The starting design is a 118-residue nanobody that lies across strands and loops of the adaptor-binding domain (ABD) of the human PI3K catalytic subunit alpha. All structures and binding outcomes here are computer predictions, not measurements.

Target: MPPRILVECLLPNGMIVTLECLREATLITIKHELFKEARKYPLHQLLQDESSYIFVSVTQEAEREEFFDETRRLCDLRLFQPFLKVIEPV

Starting nanobody: EVQLVESGGGLVQAGGSLRLSCAASGFTVSTSIMGWYRQAPGKQRVVVASISPTGGTKYPDSVKGRFTISRDNAKNTVYLQMNSLKPEDTAVYYCAKLDIERDLEFHWGQGTQVTVSS

Structure prediction before any mutation:
């Protein structure tokens, strides 16, 4: 398995940002890099601070999972595709 | 209205090949995250292939090297080429679309039966 993988991230402002992440990167690291990259674009002005958001995705079992534990690593999530959506938790 | 219609299932001897098709309507395959799942009787539905809009594919080890997901964007269709089929590949195969625009819900086809005899 490659040490780095491409992760597509969908932000609440409609932006899709592709990051190259270490497979063992934690979600909190990925979120920080995502918001850092998003700040390069004018639409970032629609976003709240990264602490307002969590990632959600789907697992290989087709189950939606909200990732409240941001210390989890990308390689441990068992995702259907390396895709992460950014949401405000309810 | 999202619709997914699978075809191409059937009975095949071990070692044989089948190609499944999934005709999609109501959305664009090329910009969607698509996959194939299978479900054997009494078991949970499990992924056998997925493809991202950028063309990145994933396979579980159980089918890697034997199964290939692909798409024809002009026909708005997704395929699953299944080679070197084994009796344990017997299942109902479902085409799936992940709806990233709403709440990460899957849209499923009706399924197509694949039966691999020894």
């Amino acid at each position: 398995m490659p040490p780095r993988i491409l992760v597509e991230c969908l932000l609440p402002n409609g932006m899709i940002v592709t990051l190259e992440c270490l497979r063992e990167a934690t979600l909190i690291t990925i979120k920080h890099e995502l918001f850092k990259e998003a700040r390069k674009y004018p639409l970032h002005q629609l976003l709240q601070d990264e602490s307002s958001y969590i990632f959600v995705s789907v697992t290989q079992e087709a189950e939606r999972e909200e990732f409240f534990d941001e210390t989890r690593r990308l390689c441990d999530l068992r995702l259907f595709q390396p895709f992460l959506k950014v949401i405000e938790p309810v | 209205e999202v619709q997914l219609v699978e075809s191409g299932g059937g009975l095949v001897q071990a070692g044989g090949s089948l190609r499944l098709s999934c005709a999609a309507s109501g959305f664009t395959v090329s910009t969607s995250i698509m996959g194939w799942y299978r479900q054997a009787p009494g078991k949970q539905r499990v992924v056998v292939a997925s493809i991202s809009p950028t063309g990145g594919t994933k396979y579980p080890d159980s089918v890697k090297g034997r199964f290939t997901i692909s798409r024809d964007n002009a026909k708005n269709t997704v395929y699953l080429q299944m080679n070197s089929l084994k009796p344990e590949d017997t299942a109902v195969y479902y085409c799936a679309k992940l709806d990233i625009e709403r709440d990460l819900e899957f849209h499923w086809g009706q399924g197509t039966q694949v039966t691999v005899s020894s």

Numbering is sequential along each chain and follows no antibody scheme. The binder's Ile33, Tyr37, Val47, Leu98 and Phe106 surround target Phe80, while its Ser50 hydrogen-bonds to target Gln81 and the Phe80 backbone. From CDR3, Ile100 and Leu104 rest on target Phe83, and Asp103 forms a salt bridge with target Arg64. This is the first working design. Each mutant is a set of binder substitutions, made in the current working design and compared with it.

Q: What happens with threonine in place of Gly56 and leucine in place of Asp103?

A: Predicted binding is about the same, and neither is kept. Position 56 retains its backbone hydrogen bond to target Gln81. Leu103 trades the salt bridge with target Arg64 for a backbone hydrogen bond, suggesting that the charge pair is dispensable.

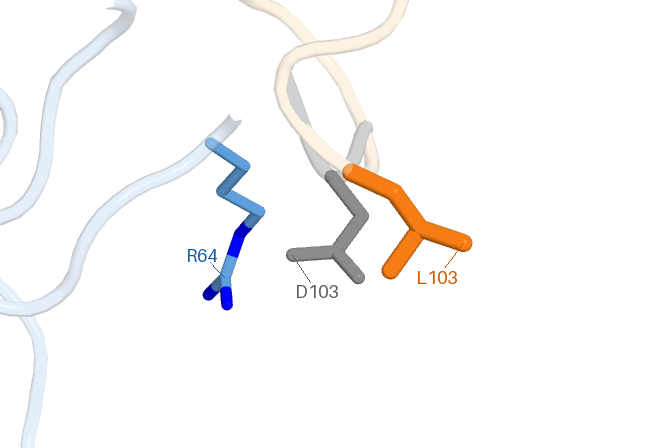
Leucine in place of Asp103 near target Arg64, with the old side chain gray, the new one orange and target residues blue. Each close-up shows one of several predicted models, with close polar atoms joined by dashes; the text counts only contacts that most of the models share.

Q: What about asparagine in place of Ser52 and leucine in place of Phe106?

A: There is little change in predicted binding, so the working design stays. In CDR2, Asn52 hydrogen-bonds to target Gln81, which serine only grazes. Leu106 keeps target Ala62 but loses Val58 and Phe80. Gain and loss may cancel.

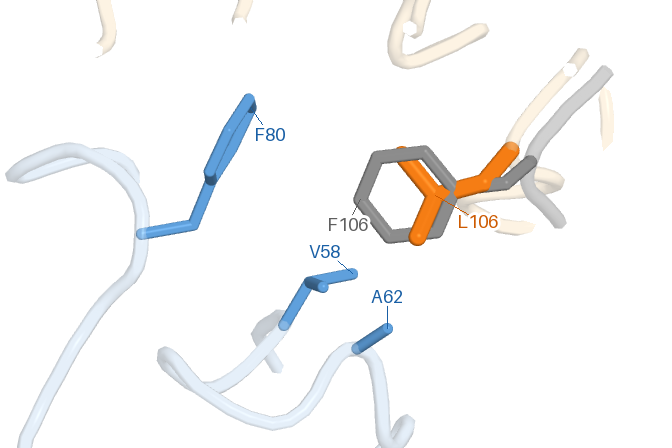
Leucine in place of Phe106, with target Val58, Ala62 and Phe80.

Q: How do glycine in place of Lys58 and isoleucine in place of Phe106 fare?

A: Predicted binding is weaker. Gly58 in CDR2 loses lysine's hydrogen bond to the target Leu79 backbone, and Ile106 falls short of target Phe80. Both loosen contact with the same loop, so either could be responsible.

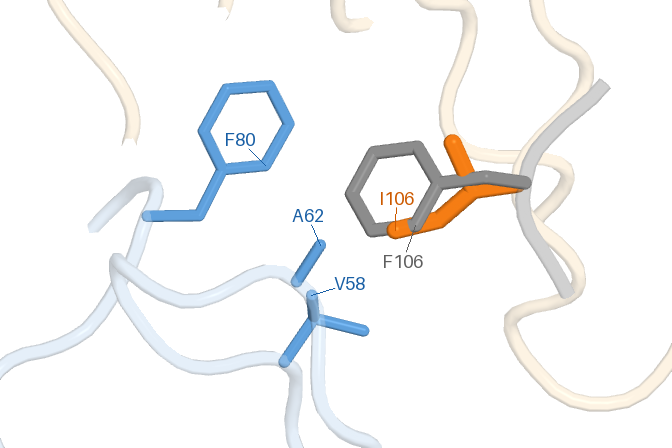
Isoleucine in place of Phe106, with target Val58, Ala62 and Phe80.

Q: What follows from glutamate in place of Gly35 and leucines in place of Ser52 and Pro53?

A: This mutant's predicted binding is far weaker. Glu35 in CDR1 hydrogen-bonds to target Gln81 and both leucines reach target Glu8, but binder Ile33 loses target Phe80 and Gln81. A charged side chain where glycine sat beside Phe80 may disturb the hydrophobic center.

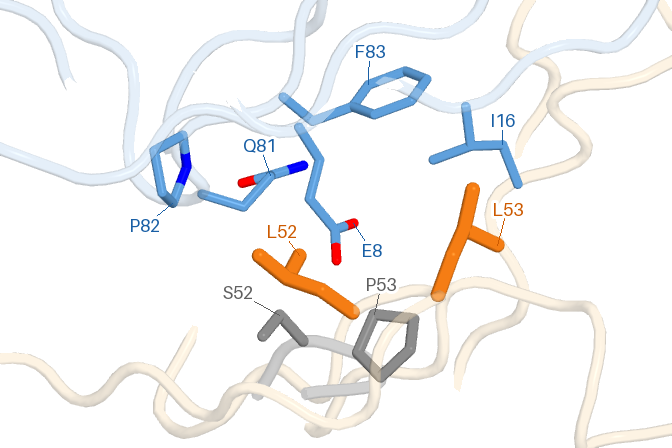
Leucines in place of Ser52 and Pro53, with target Glu8, Ile16, Gln81 and Pro82.

Q: And tryptophan in place of Ile100, with methionine in place of Phe106?

A: Binding is predicted to weaken. Trp100 keeps target Phe83 and adds Leu10 and Ile16, while Met106 touches the same residues as phenylalanine. The contacts do not explain the decline.

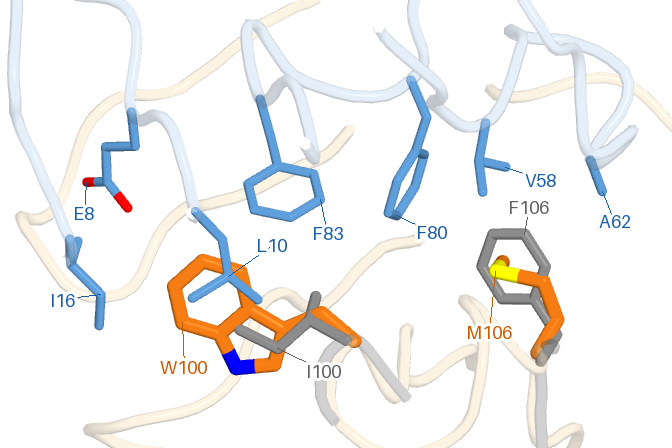
Tryptophan in place of Ile100 and methionine in place of Phe106, with target Leu10, Ile16, Phe80 and Phe83.

Q: What comes of methionine in place of Lys58, leucine in place of Ile100 and aspartate in place of Glu105?

A: Predicted binding is stronger, and all three enter the working design. Met58 exchanges the hydrogen bond to target Leu79 for packing against Phe80, a plausible match between a flexible nonpolar chain and an aromatic ring. Leu100 stays on target Phe83, and position 105 makes no lasting contact before or after. No single substitution can be credited.

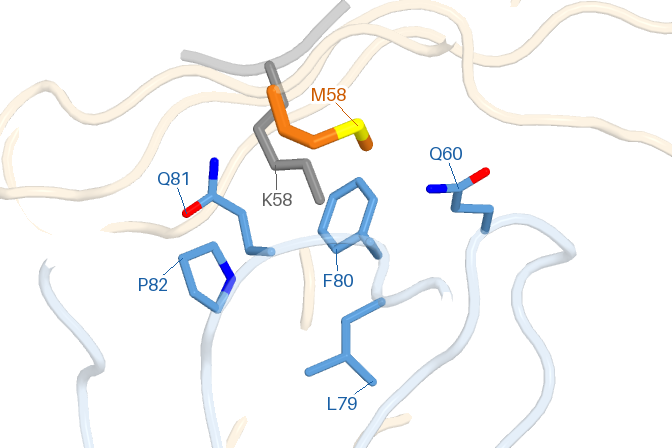
Methionine in place of Lys58, with target Leu79, Phe80 and Gln81.

Q: What happens with lysine in place of Met58 and threonine in place of Leu100?

A: Predicted binding holds roughly level, and the working design stands. Lys58 leaves target Phe80 and regains the Leu79 bond. Thr100 keeps target Phe83, and both it and binder Arg102 gain backbone hydrogen bonds to target Lys85, perhaps offsetting the lost packing.

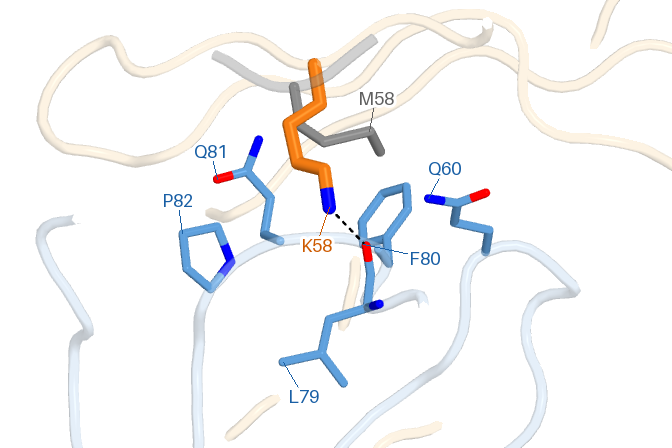
Lysine in place of Met58, with target Leu79, Phe80 and Gln81.

Q: How do alanine in place of Ile33 and methionine in place of Ser52 fare?

A: The result is weaker predicted binding. Ile33 in CDR1 spans target Phe80, Gln81 and Phe83, whereas alanine only brushes Phe80. Met52 now lies against the other two, apparently without making up the difference.

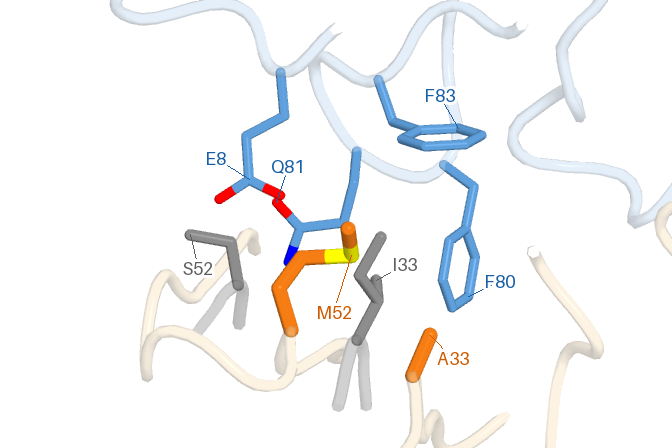
Alanine in place of Ile33 and methionine in place of Ser52, with target Phe80, Gln81 and Phe83.

Q: What about arginine in place of Ser50 and isoleucine in place of Leu104?

A: Predicted binding is much weaker, and the nanobody cannot be placed reliably. Arginine may be too large for serine's niche against target Phe80 and Gln81. Isoleucine, branching nearer the backbone, may also fit poorly where leucine covers target Val56 to Val58, Phe83 and Lys85.

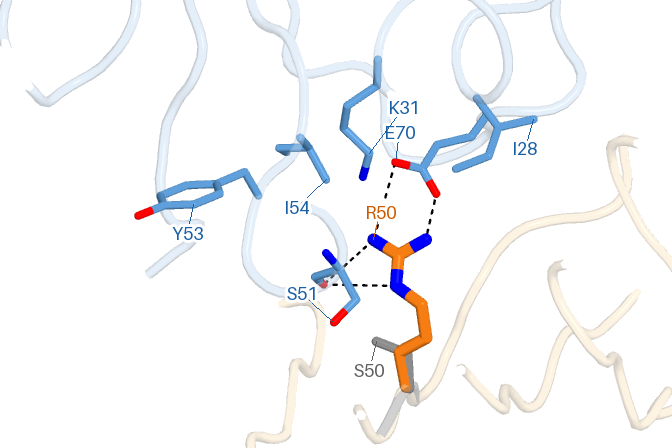
Arginine in place of Ser50, with the old binder overlaid on the new pose near target Ile28, Lys31, Tyr53 and Glu70.

Q: What follows from leucine in place of Ile33 and threonine in place of Leu100?

A: Stronger binding is predicted, and both are carried forward. Leu33 gives up target Phe80 but keeps Gln81 and Phe83. Thr100 stays on target Phe83 and, along with binder Arg102, again gains a backbone hydrogen bond to target Lys85. The smaller threonine may let CDR3 settle against that strand, though Leu33 could also contribute.

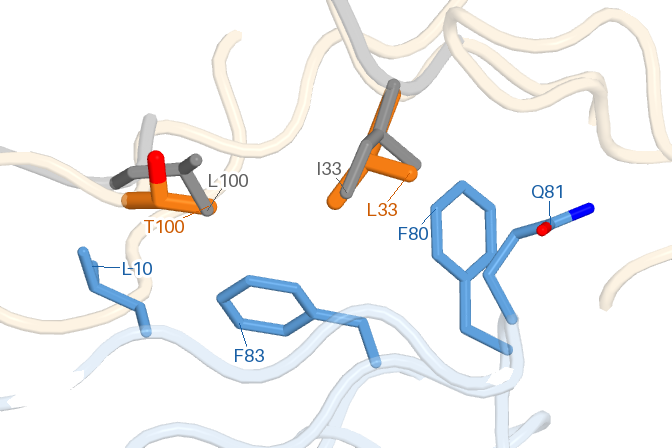
Leucine in place of Ile33 and threonine in place of Leu100, with target Phe80, Gln81 and Phe83.

Q: And isoleucine in place of Leu33, with asparagine in place of Pro53?

A: Predicted binding hardly moves, so neither is adopted. Ile33 regains target Phe80 and Asn53 hydrogen-bonds to target Glu8, which proline scarcely reaches. The binder's framework Gln44 loses target Glu61 and Glu63, possibly evening things out.

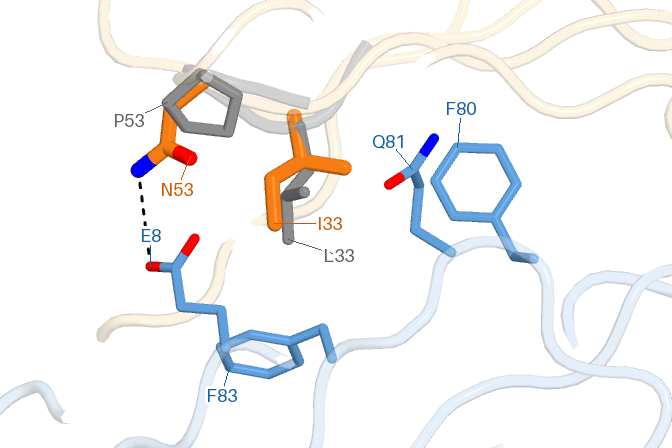
Isoleucine in place of Leu33 and asparagine in place of Pro53, with target Glu8, Phe80 and Phe83.

Q: What if those same two substitutions come with leucine in place of Phe106?

A: Now predicted binding is weaker than the working design's. Ile33 and Asn53 make the same contacts as before, but Leu106 loses target Phe80. As the only difference from the preceding mutant, it points to the value of the binder's aromatic ring there.

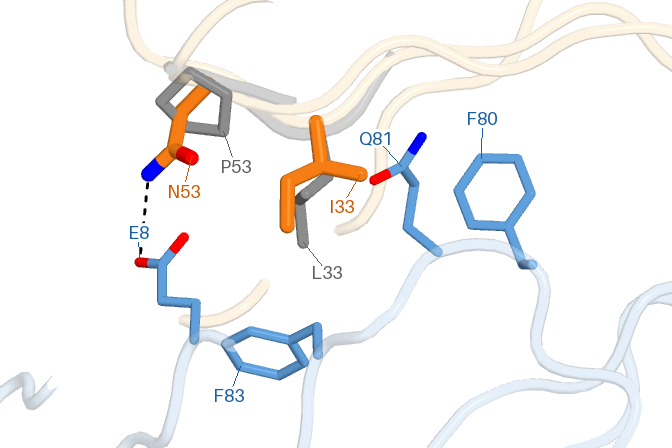
Isoleucine in place of Leu33 and asparagine in place of Pro53 in this mutant, with target Glu8, Phe80 and Gln81.

Q: What comes of alanine in place of Leu33 and isoleucine in place of Thr100?

A: The pair weakens predicted binding. Ala33 loses target Gln81 and Phe83. Ile100 still touches target Phe83, but the backbone bonds from binder positions 100 and 102 to target Lys85 disappear. Either loss could matter.

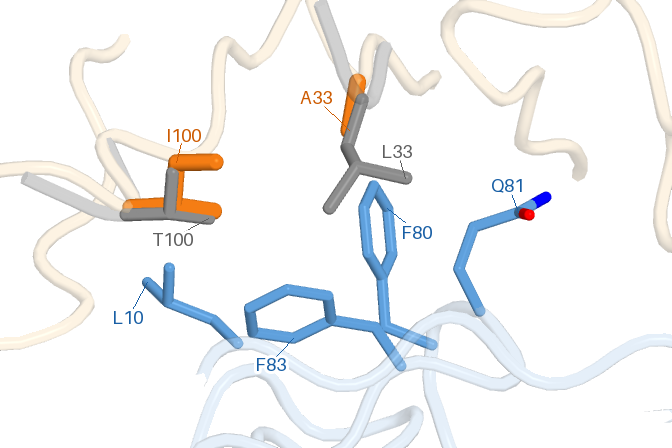
Alanine in place of Leu33 and isoleucine in place of Thr100, with target Phe80, Gln81 and Phe83.

Q: How do tyrosine in place of Ser52 and valine in place of Leu98 fare?

A: Far weaker binding is predicted, with no trustworthy arrangement of the complex. Leu98 in CDR3 ordinarily meets target Val58 and Phe80. Valine may be too short for that, or tyrosine may crowd target Gln81.

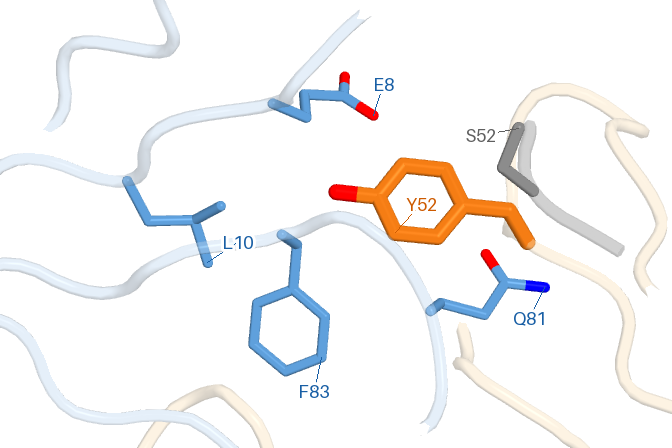
Tyrosine in place of Ser52, with target Glu8, Leu10, Gln81 and Phe83.

Q: What about phenylalanine in place of Ser52 and glutamate in place of Leu98?

A: Again predicted binding is far weaker, and the placement is too uncertain to read contacts from. Burying a charge against target Val58 and Phe80 would probably be costly, though the ring at binder position 52 may share the blame.

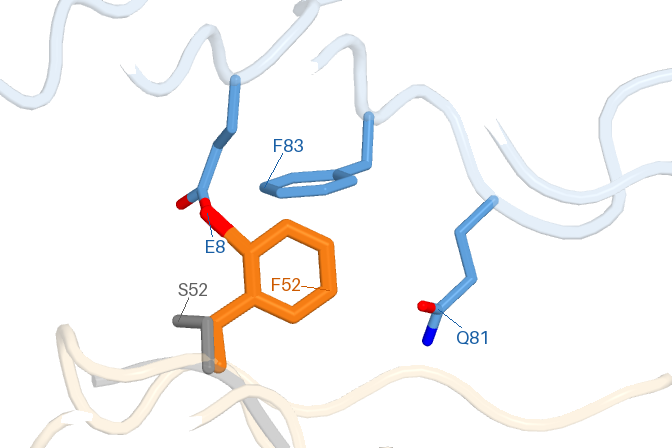
Phenylalanine in place of Ser52, with the old binder overlaid on the new pose near target Glu8, Gln81 and Phe83.

Q: What happens with threonine in place of Leu33 and tryptophan in place of Thr100?

A: Predicted binding weakens sharply. Thr33 shifts from target Phe83 to Phe80. Trp100 adds target Leu10 and Ile16 but loses the bond to Lys85, which binder Leu104 also leaves. Bulk may pry CDR3 from that strand, and polar Thr33 may suit its aromatic neighbors poorly.

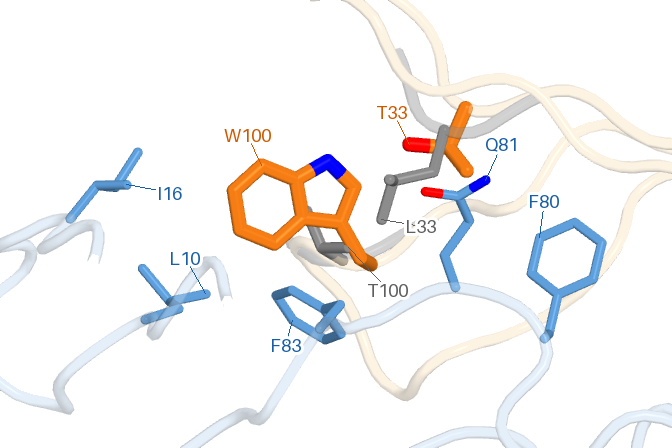
Threonine in place of Leu33 and tryptophan in place of Thr100, with target Leu10, Ile16, Phe80 and Phe83.

Q: What follows from asparagines in place of Ser52 and Pro53?

A: Predicted binding is slightly stronger, and both are kept. Where the old residues only skim the target, Asn52 packs against and hydrogen-bonds to its Gln81, and Asn53 hydrogen-bonds to its Glu8. Compact amides seem to suit this polar edge, though neither brought a gain in its earlier combinations.

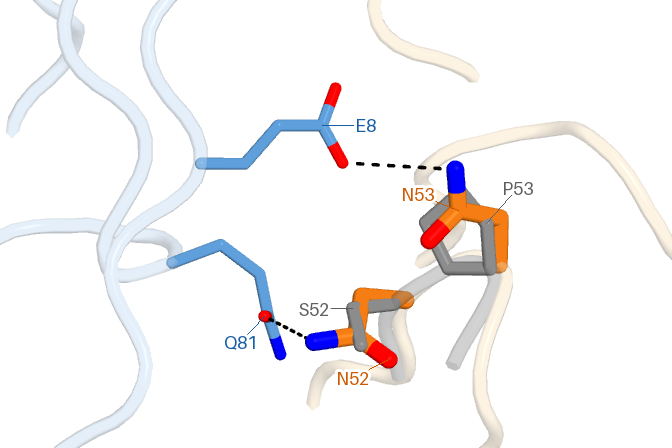
Asparagines in place of Ser52 and Pro53, with target Glu8 and Gln81.

This mutant is the best design overall, with predicted binding far stronger than at the start and a confidently modelled interface. It carries Leu33, Asn52, Asn53, Met58, Thr100 and Asp105.

Final nanobody: EVQLVESGGGLVQAGGSLRLSCAASGFTVSTSLMGWYRQAPGKQRVVVASINNTGGTMYPDSVKGRFTISRDNAKNTVYLQMNSLKPEDTAVYYCAKLDTERDLDFHWGQGTQVTVSS

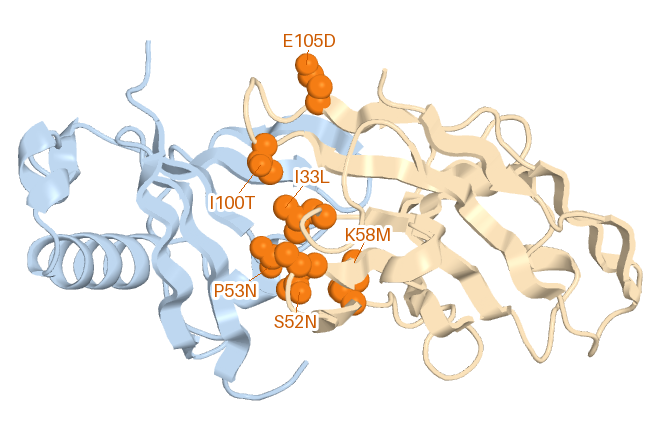
The whole final complex, with the target pale blue, the binder pale orange and side chains that differ from the start as orange spheres.

The predictions favor a binder that covers target Val58, Phe80 and Phe83 with hydrophobic side chains: leucine or isoleucine at 33, Met58, Leu98, Leu104 and an aromatic Phe106, supported by framework Tyr37 and Val47. Around that center they favor compact polar residues, with Ser50 and Asn52 facing target Gln81, Asn53 facing target Glu8, and Thr100 in a CDR3 whose backbone reaches target Lys85. The salt bridge from binder Asp103 appears optional.

They disfavor designs with alanine or threonine at binder position 33, a nonaromatic residue at 106 unless something compensates, bulky residues at 52, tryptophan at 100, valine at 98, or charge at 35, 50 or 98. Most of these come only in combination, so their individual costs remain uncertain. Extra contacts at the rim do not appear to repay a disturbed hydrophobic center.